# Mutations at the interface of a minibinder and a PqqD family protein

An arginine lies on the strand where a PqqD family protein from Eubacteriales meets a 73-residue minibinder, offering backbone hydrogen bonds to one part of the binder and a salt bridge to another. All structures here, and all judgments of whether a mutation strengthens, weakens or preserves binding, are computed rather than measured.

Target sequence: MKLKDGFIAYNTGDENLLVATGEAGKSFNGIVRNNETAAFIAELLKNEITEDEIVNKILEEYDVDEKTARKDVKKLLDTFKREGFLE

Starting binder: PPYQPVNFAFLELDGDSGRLVVYYTAAPPALDEEDIVEELLEIAEDIFENGPANEETEEIYLKLLKIILEFRA

Structure prediction before any mutation:
């Protein structure tokens, strides 16, 4: 799975955005504001990746248990799938 | 960095109206319309002043301005 083409990330530490342009902008006329954890996941989604790989990347980057990470990743992915952000 | 639970918000335009969708691991705070517009303006200003000068940054800036203008219309 990956983000649709046309999502542009703007991440500065203080600001973390996904902006829907191009192809993504055709189905979603808006923006996503992410916290740091959500922005980390969104960067991974710029290229084809699996849910398990995303969880593993979180466990490598953050001091968090697998159950918590998997719950959060699933929440984001289910939401992004429902809104049509993923291909 | 310290782990923060996943949190994100959508701002989507549906014709002449705006929609804010906020997802948290806990209940989201109430947001009023003026706070949303001020936040978007601050982000647009940051991009204009501090963002990389390229086509993608310009597209982001113009998209934010469009959303701000349509949201307040």
């Amino acid at each position: 799975m990956k983000l649709k083409d046309g999502f542009i990330a703007y991440n500065t530490g203080d600001e973390n955005l996904l902006v829907a342009t191009g192809e993504a902008g055709k189905s979603f006329n808006g923006i996503v504001r992410n916290n740091e954890t959500a922005a980390f996941i969104a960067e991974l989604l710029k290229n084809e990746i699996t849910e398990d790989e995303i969880v593993n990347k979180i466990l490598e980057e953050y001091d968090v248990d697998e159950k918590t990470a998997r719950k959060d990743v699933k929440k984001l992915l289910d939401t992004f799938k429902r809104e049509g952000f993923l291909e | 960095p310290p782990y923060q639970p996943v949190n994100f918000a959508f701002l989507e335009l549906d014709g002449d109206s705006g929609r804010l969708v906020v997802y948290y691991t806990a209940a989201p705070p109430a947001l009023d319309e003026e706070d949303i517009v001020e936040e978007l303006l601050e982000i647009a200003e940051d991009i204009f002043e501090n963002g990389p000068a390229n086509e993608e940054t310009e597209e982001i800036y113009l998209k934010l301005l469009k959303i701000i203008l349509e949201f307040r219309a």

The arginine is target R33. The binder's first strand pairs with the target segment from N29 to N35, its N-terminal loop lies against the target helices, and its own two helices cover the sheet around target Y10 and V19.

## L13→F

Binder L13, in the first strand, pairs with the backbone of target N29 and packs against that residue. The predicted outcome is no real change in binding, and the starting design remains the current lead. Phenylalanine loses the packing but keeps the pairing, which suggests that the backbone matters most here.

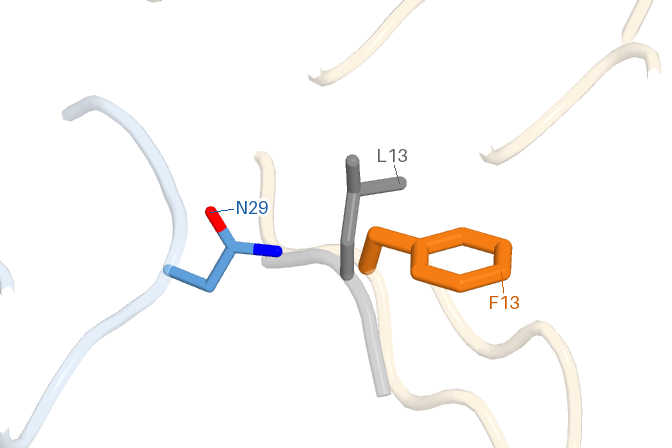
L13→F beside target N29, with the old side chain gray, the new one orange and the target blue. Each close-up shows one of several predicted models, with close polar atoms joined by dashes; only those that persist from model to model count as bonds in the text.

## P1→S/I60→V

Binder P1 rests on target E61 and Y62, while I60, in the second helix, contacts target I8, Y10 and V19. This candidate's modelled binding is stronger than that of the current lead, which it replaces. Serine retains target Y62 and forms backbone hydrogen bonds with E61 and D63; valine keeps isoleucine's partners. A freer terminus or a better fit against the sheet could be responsible, but neither mutation is tested alone.

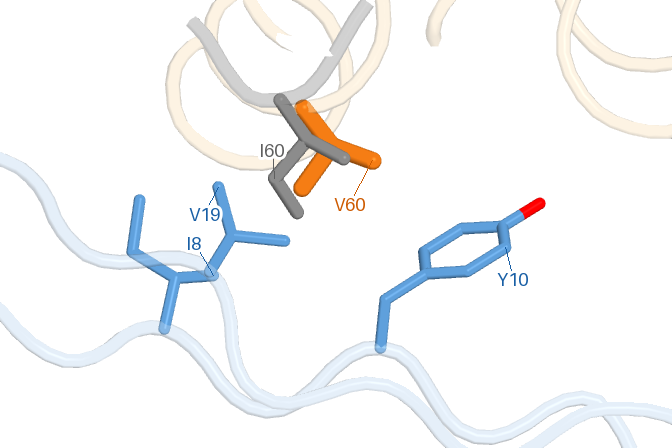
I60→V with target I8, Y10 and V19.

## E70→Q

Binder E70, in the second helix, has no persistent contact with the target. The mutation is classed as neutral for predicted affinity and is not retained. Glutamine also finds no partner, so the interface probably has little sensitivity to this charge.

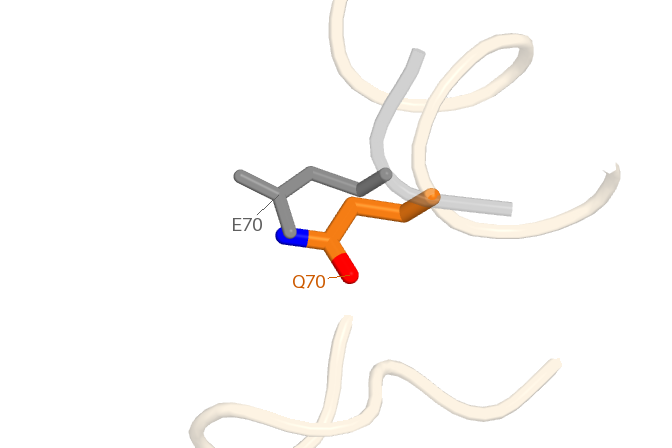
E70→Q, with no target residue near enough to draw.

## L11→H/K63→Y

Binder L11, in the first strand, pairs with the backbone of target I31. K63, in the binder's second helix, lies against target V19 and hydrogen-bonds to N29 and the A20 backbone. The computed outcome is a loss of binding, and both mutations are dropped.

Histidine adds packing and a hydrogen bond to target R33. Tyrosine spreads across target V19, A20, T21, G30 and I31, exchanging lysine's hydrogen bonds for one to the G30 backbone, while binder I67 loses target I31. Crowding by the tyrosine or a poor fit of histidine to the strand may outweigh the added contacts.

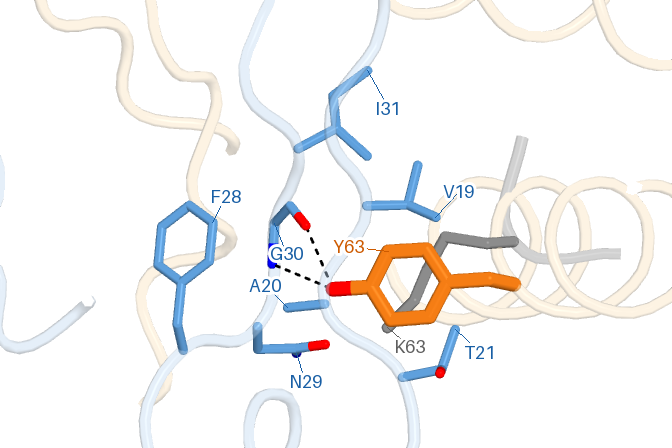
K63→Y among target V19, A20, T21, N29, G30 and I31.

## P5→R

Binder P5, in the N-terminal loop, hydrogen-bonds through its backbone to target N35. The variant's expected binding is on par with that of the current lead, which stands. Arginine keeps that bond, packs against target T68 and D72, and forms a salt bridge with D72. It also approaches target K71, whose like charge may offset the attraction.

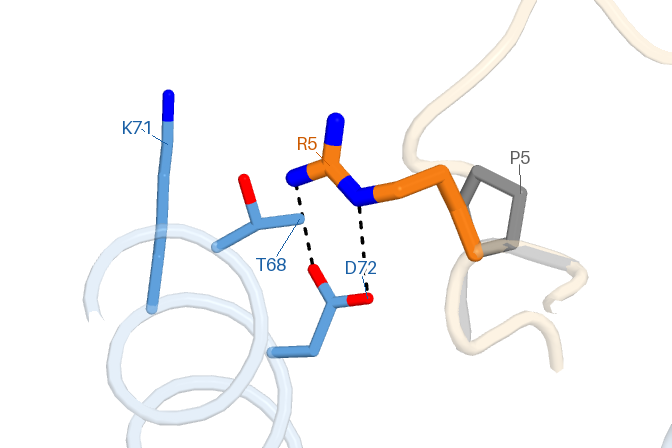
P5→R with target T68, K71 and D72.

## S1→Q/F10→I

Binder S1 bonds to the backbones of target E61 and D63 and touches Y62. F10, in the binder's first strand, sits among target F28, V32, T79, E83 and F85. The prediction classes the pair as affinity-neutral, and it is set aside. Glutamine adds a hydrogen bond to target E61, isoleucine gives up target T79, and binder F8 gains target V32. These small adjustments may balance.

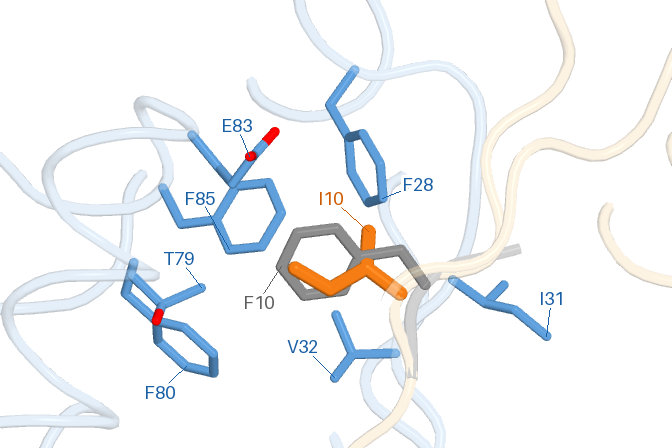
F10→I among target F28, V32, T79, F80, E83 and F85.

## S1→R/F8→A

Binder S1 adjoins target E61, Y62 and D63, and F8, in the first strand, fills a space lined by target N34, A38, L76, T79 and F80. The modelled outcome is essentially unchanged binding, so the current lead is kept. Alanine only grazes the pocket, whereas arginine forms salt bridges with target E36 and E61. The new charge pairs may compensate for lost packing, so the result does not show that the ring is dispensable.

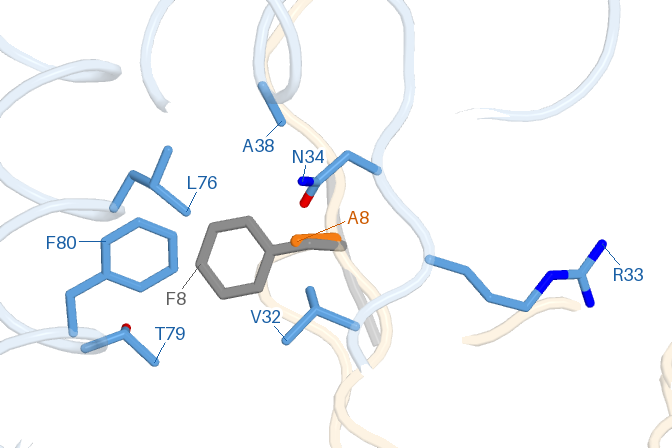
F8→A among target V32, N34, A38, L76, T79 and F80.

## V6→E/T25→E

Both binder positions are in loops. V6 packs against target T37, D72 and L76, with a backbone hydrogen bond to D72, while binder T25 merely brushes target K75 and T79. This variant is predicted to bind more weakly than the current lead and is discarded.

Binder E25 gains salt bridges with target K75 and R82. Binder E6, however, loses target T37 and the bond to D72, and although it bonds to the V73 backbone, it brings its charge close to D72. Placing an acid beside another acid, at a partly hydrophobic site, is the likelier cost.

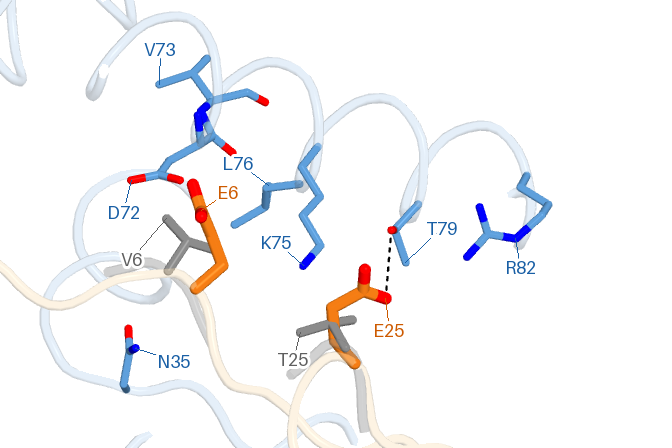
V6→E/T25→E with target D72, V73, K75, L76, T79 and R82.

## L11→I

Binder L11 engages the target only through backbone pairing with I31. The mutation is classed as strongly affinity-enhancing in the prediction, and this candidate becomes the current lead. Isoleucine preserves the pairing and adds packing against target I31 and R33. Side chains branched at the β-carbon favor strand conformations, so it plausibly steadies the paired strand while placing compact hydrophobic bulk against its neighbors.

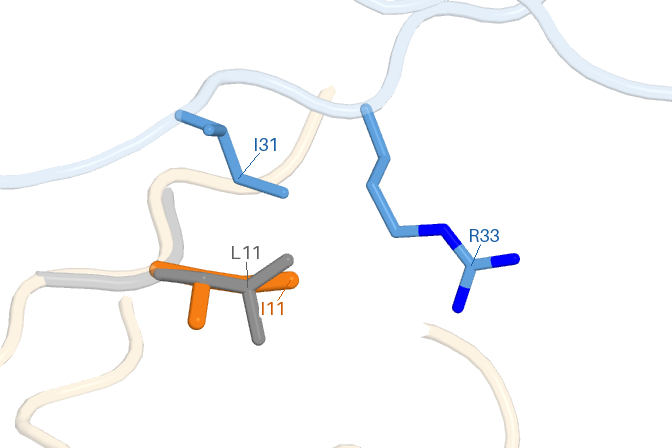
L11→I with target I31 and R33.

## P28→F/E38→K

Neither binder P28, in a loop, nor E38, in the first helix, touches the target consistently. The expected outcome is a loss of binding, and the pair is rejected. The new residues also lack lasting contacts, though elsewhere some packing shifts, with binder L40 leaving target I31 and binder L64 reaching it. The contacts do not clearly explain the loss.

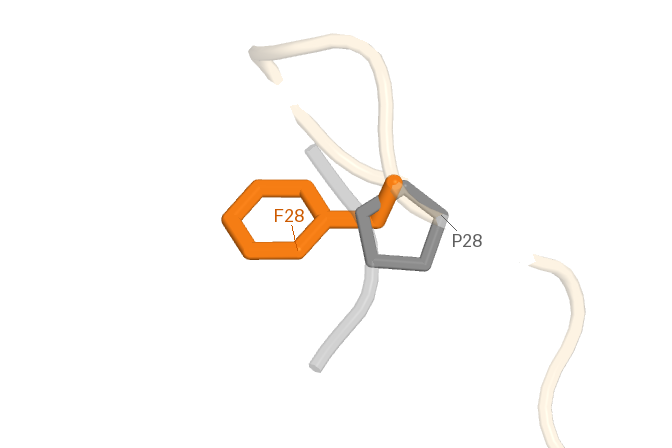
P28→F, with no target residue close enough to show.

## P5→R/F10→I

Binder P5 makes its backbone bond to target N35, and binder F10 now contacts target F28, V32, T79, F80, E83 and F85. The double mutant's computed binding is stronger than that of the current lead, and both mutations are carried forward.

Arginine again bridges to target D72 and lies against T68. Isoleucine releases target T79 and F80 but holds the rest, and binder F8 gains target V32. A second β-branched residue may suit the strand while arginine secures the loop. Both mutations appeared earlier in neutral candidates, so the gain may depend on their combination or on binder I11.

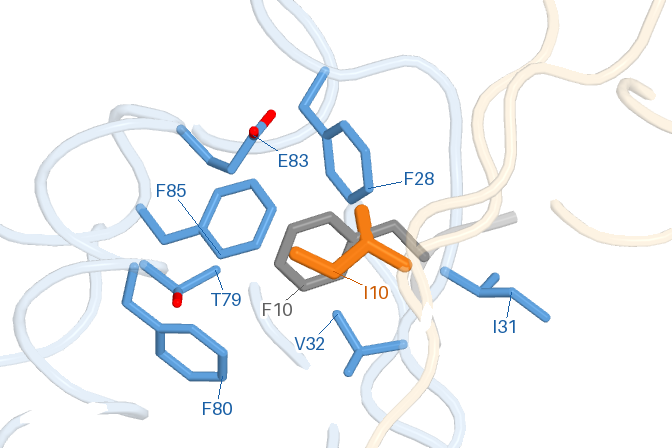
F10→I with target F28, V32, T79, F80, E83 and F85.

## I11→Y/L13→W

Binder I11 pairs with target I31 and packs against I31 and R33, while binder L13 pairs with target N29. The predicted classification is strongly affinity-reducing, and the current lead stays. These contacts all survive, and tyrosine even adds a hydrogen bond to target R33, although binder I10 loses target E83. So modest a change in contacts hardly accounts for the drop; the large rings may fit the paired strand poorly, with neither separately implicated.

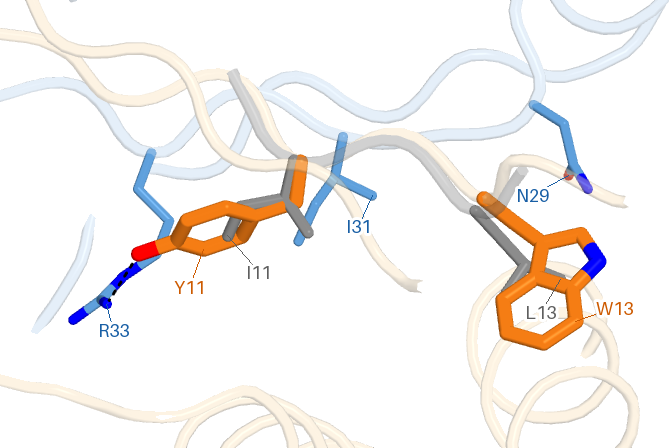
I11→Y/L13→W beside target N29, I31 and R33.

## N7→Q/I67→P

Binder N7, just before the first strand, touches target N35 and bonds to it through the backbone. I67, in the binder's second helix, rests on target G30. The modelled outcome is a large loss of binding, and neither mutation is kept. Glutamine reproduces asparagine's contacts, but proline loses hold of the target. Because proline lacks the amide hydrogen needed within a helix, disruption there is the more probable cause, though it is not isolated.

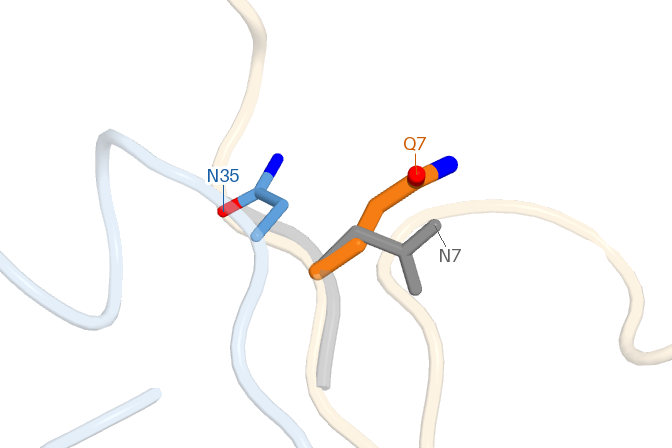
N7→Q beside target N35.

## Y23→S

Binder Y23, in the second strand, leans on target T79. The variant's predicted binding is comparable to that of the current lead, which is unchanged. Serine makes no lasting contact with the target, suggesting that the ring's contribution is peripheral.

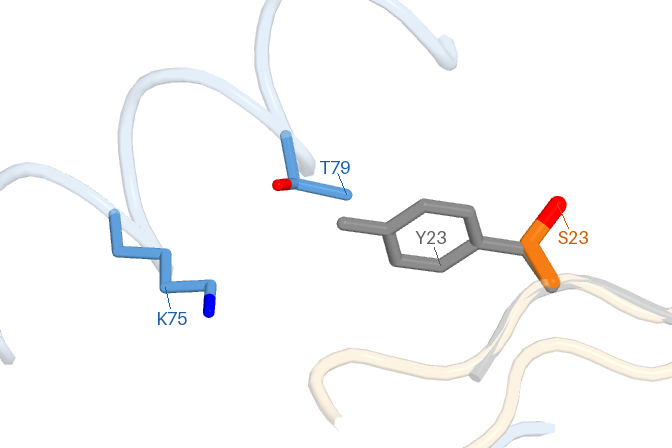
Y23→S with target K75 and T79.

## K66→E

Binder K66, in the second helix, hydrogen-bonds to target N29. The charge reversal is computed to be affinity-neutral and is not adopted. Glutamate scarcely reaches that asparagine, and binder K63 and E70 lose hydrogen bonds to target A20 and N29, respectively. Such bonds may be worth little where water can replace them.

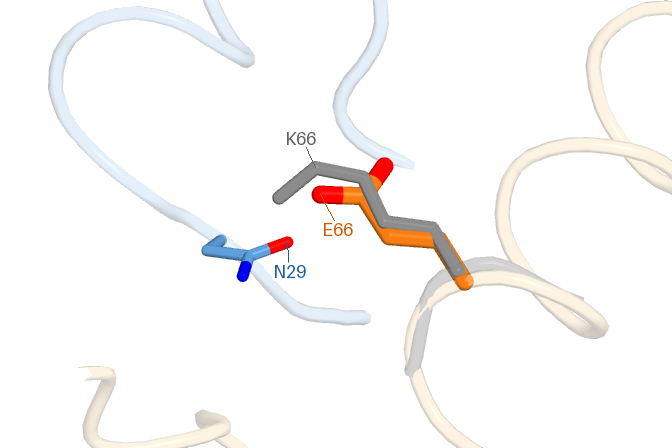
K66→E near target N29.

## E70→Q in a different background

In the current lead, binder E70 hydrogen-bonds to target N29. The expected outcome is no appreciable change in binding, and glutamate is retained. Glutamine bonds to the same residue, which again suggests that the charge is unimportant.

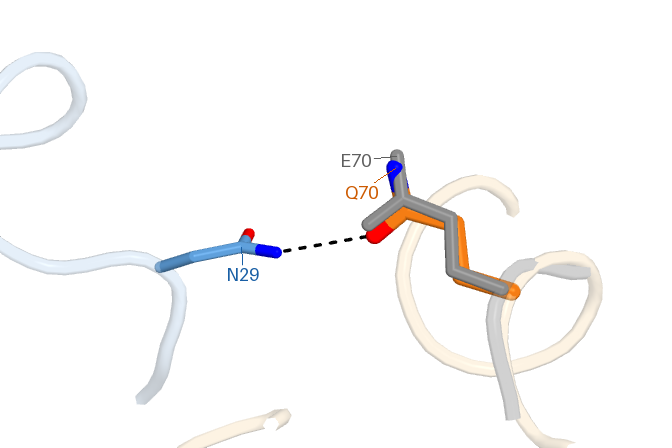
E70→Q near target N29.

## The combined design: P1→S/P5→R/F10→I/L11→I/I60→V

The best design overall carries these five mutations and is predicted to bind far more strongly than the starting binder, with a confidently modelled interface.

Final binder: SPYQRVNFAIIELDGDSGRLVVYYTAAPPALDEEDIVEELLEIAEDIFENGPANEETEEVYLKLLKIILEFRA

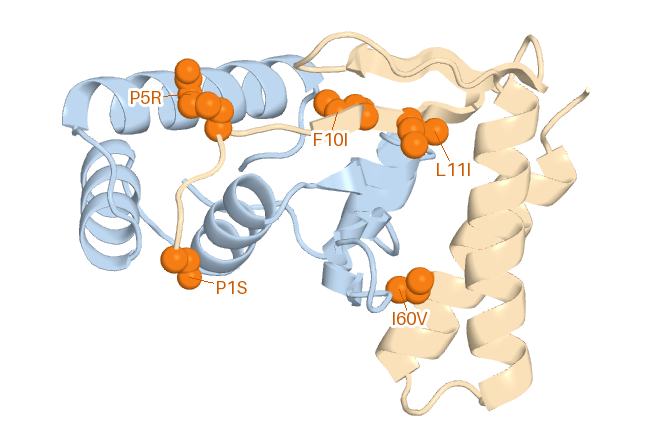
The final complex, with the target pale blue, the binder pale orange and the side chains that differ from the start as orange spheres.

The predictions favor a binder whose residues 7 to 13 pair with the target backbone from N35 to N29. The clearest preference is for compact, β-branched isoleucine at binder position 11, against target I31 and R33. Hydrophobic side chains at binder positions 6, 8 and 10 cover the surface around target L76, F80 and V32, although alanine at 8 is tolerated alongside arginine at 1. Binder Y3, never varied, extends the packing to target I58 and Y62.

Two further preferences are supported only as pairs. Arginine at binder position 5, facing target D72, is favored with isoleucine at 10, and serine at binder position 1 is favored with valine at 60, over target I8, Y10 and V19. Binder positions 23, 66 and 70 tolerate the substitutions tried.

The warnings all come from double mutants and are correspondingly less certain. The predictions argue against an acid at binder position 6 beside target D72, proline within the second helix, aromatic rings at binder positions 11 and 63, and the assumption that residues away from the interface can be changed freely. They favor a well-fitted strand flanked by hydrophobic packing over the mere addition of contacts.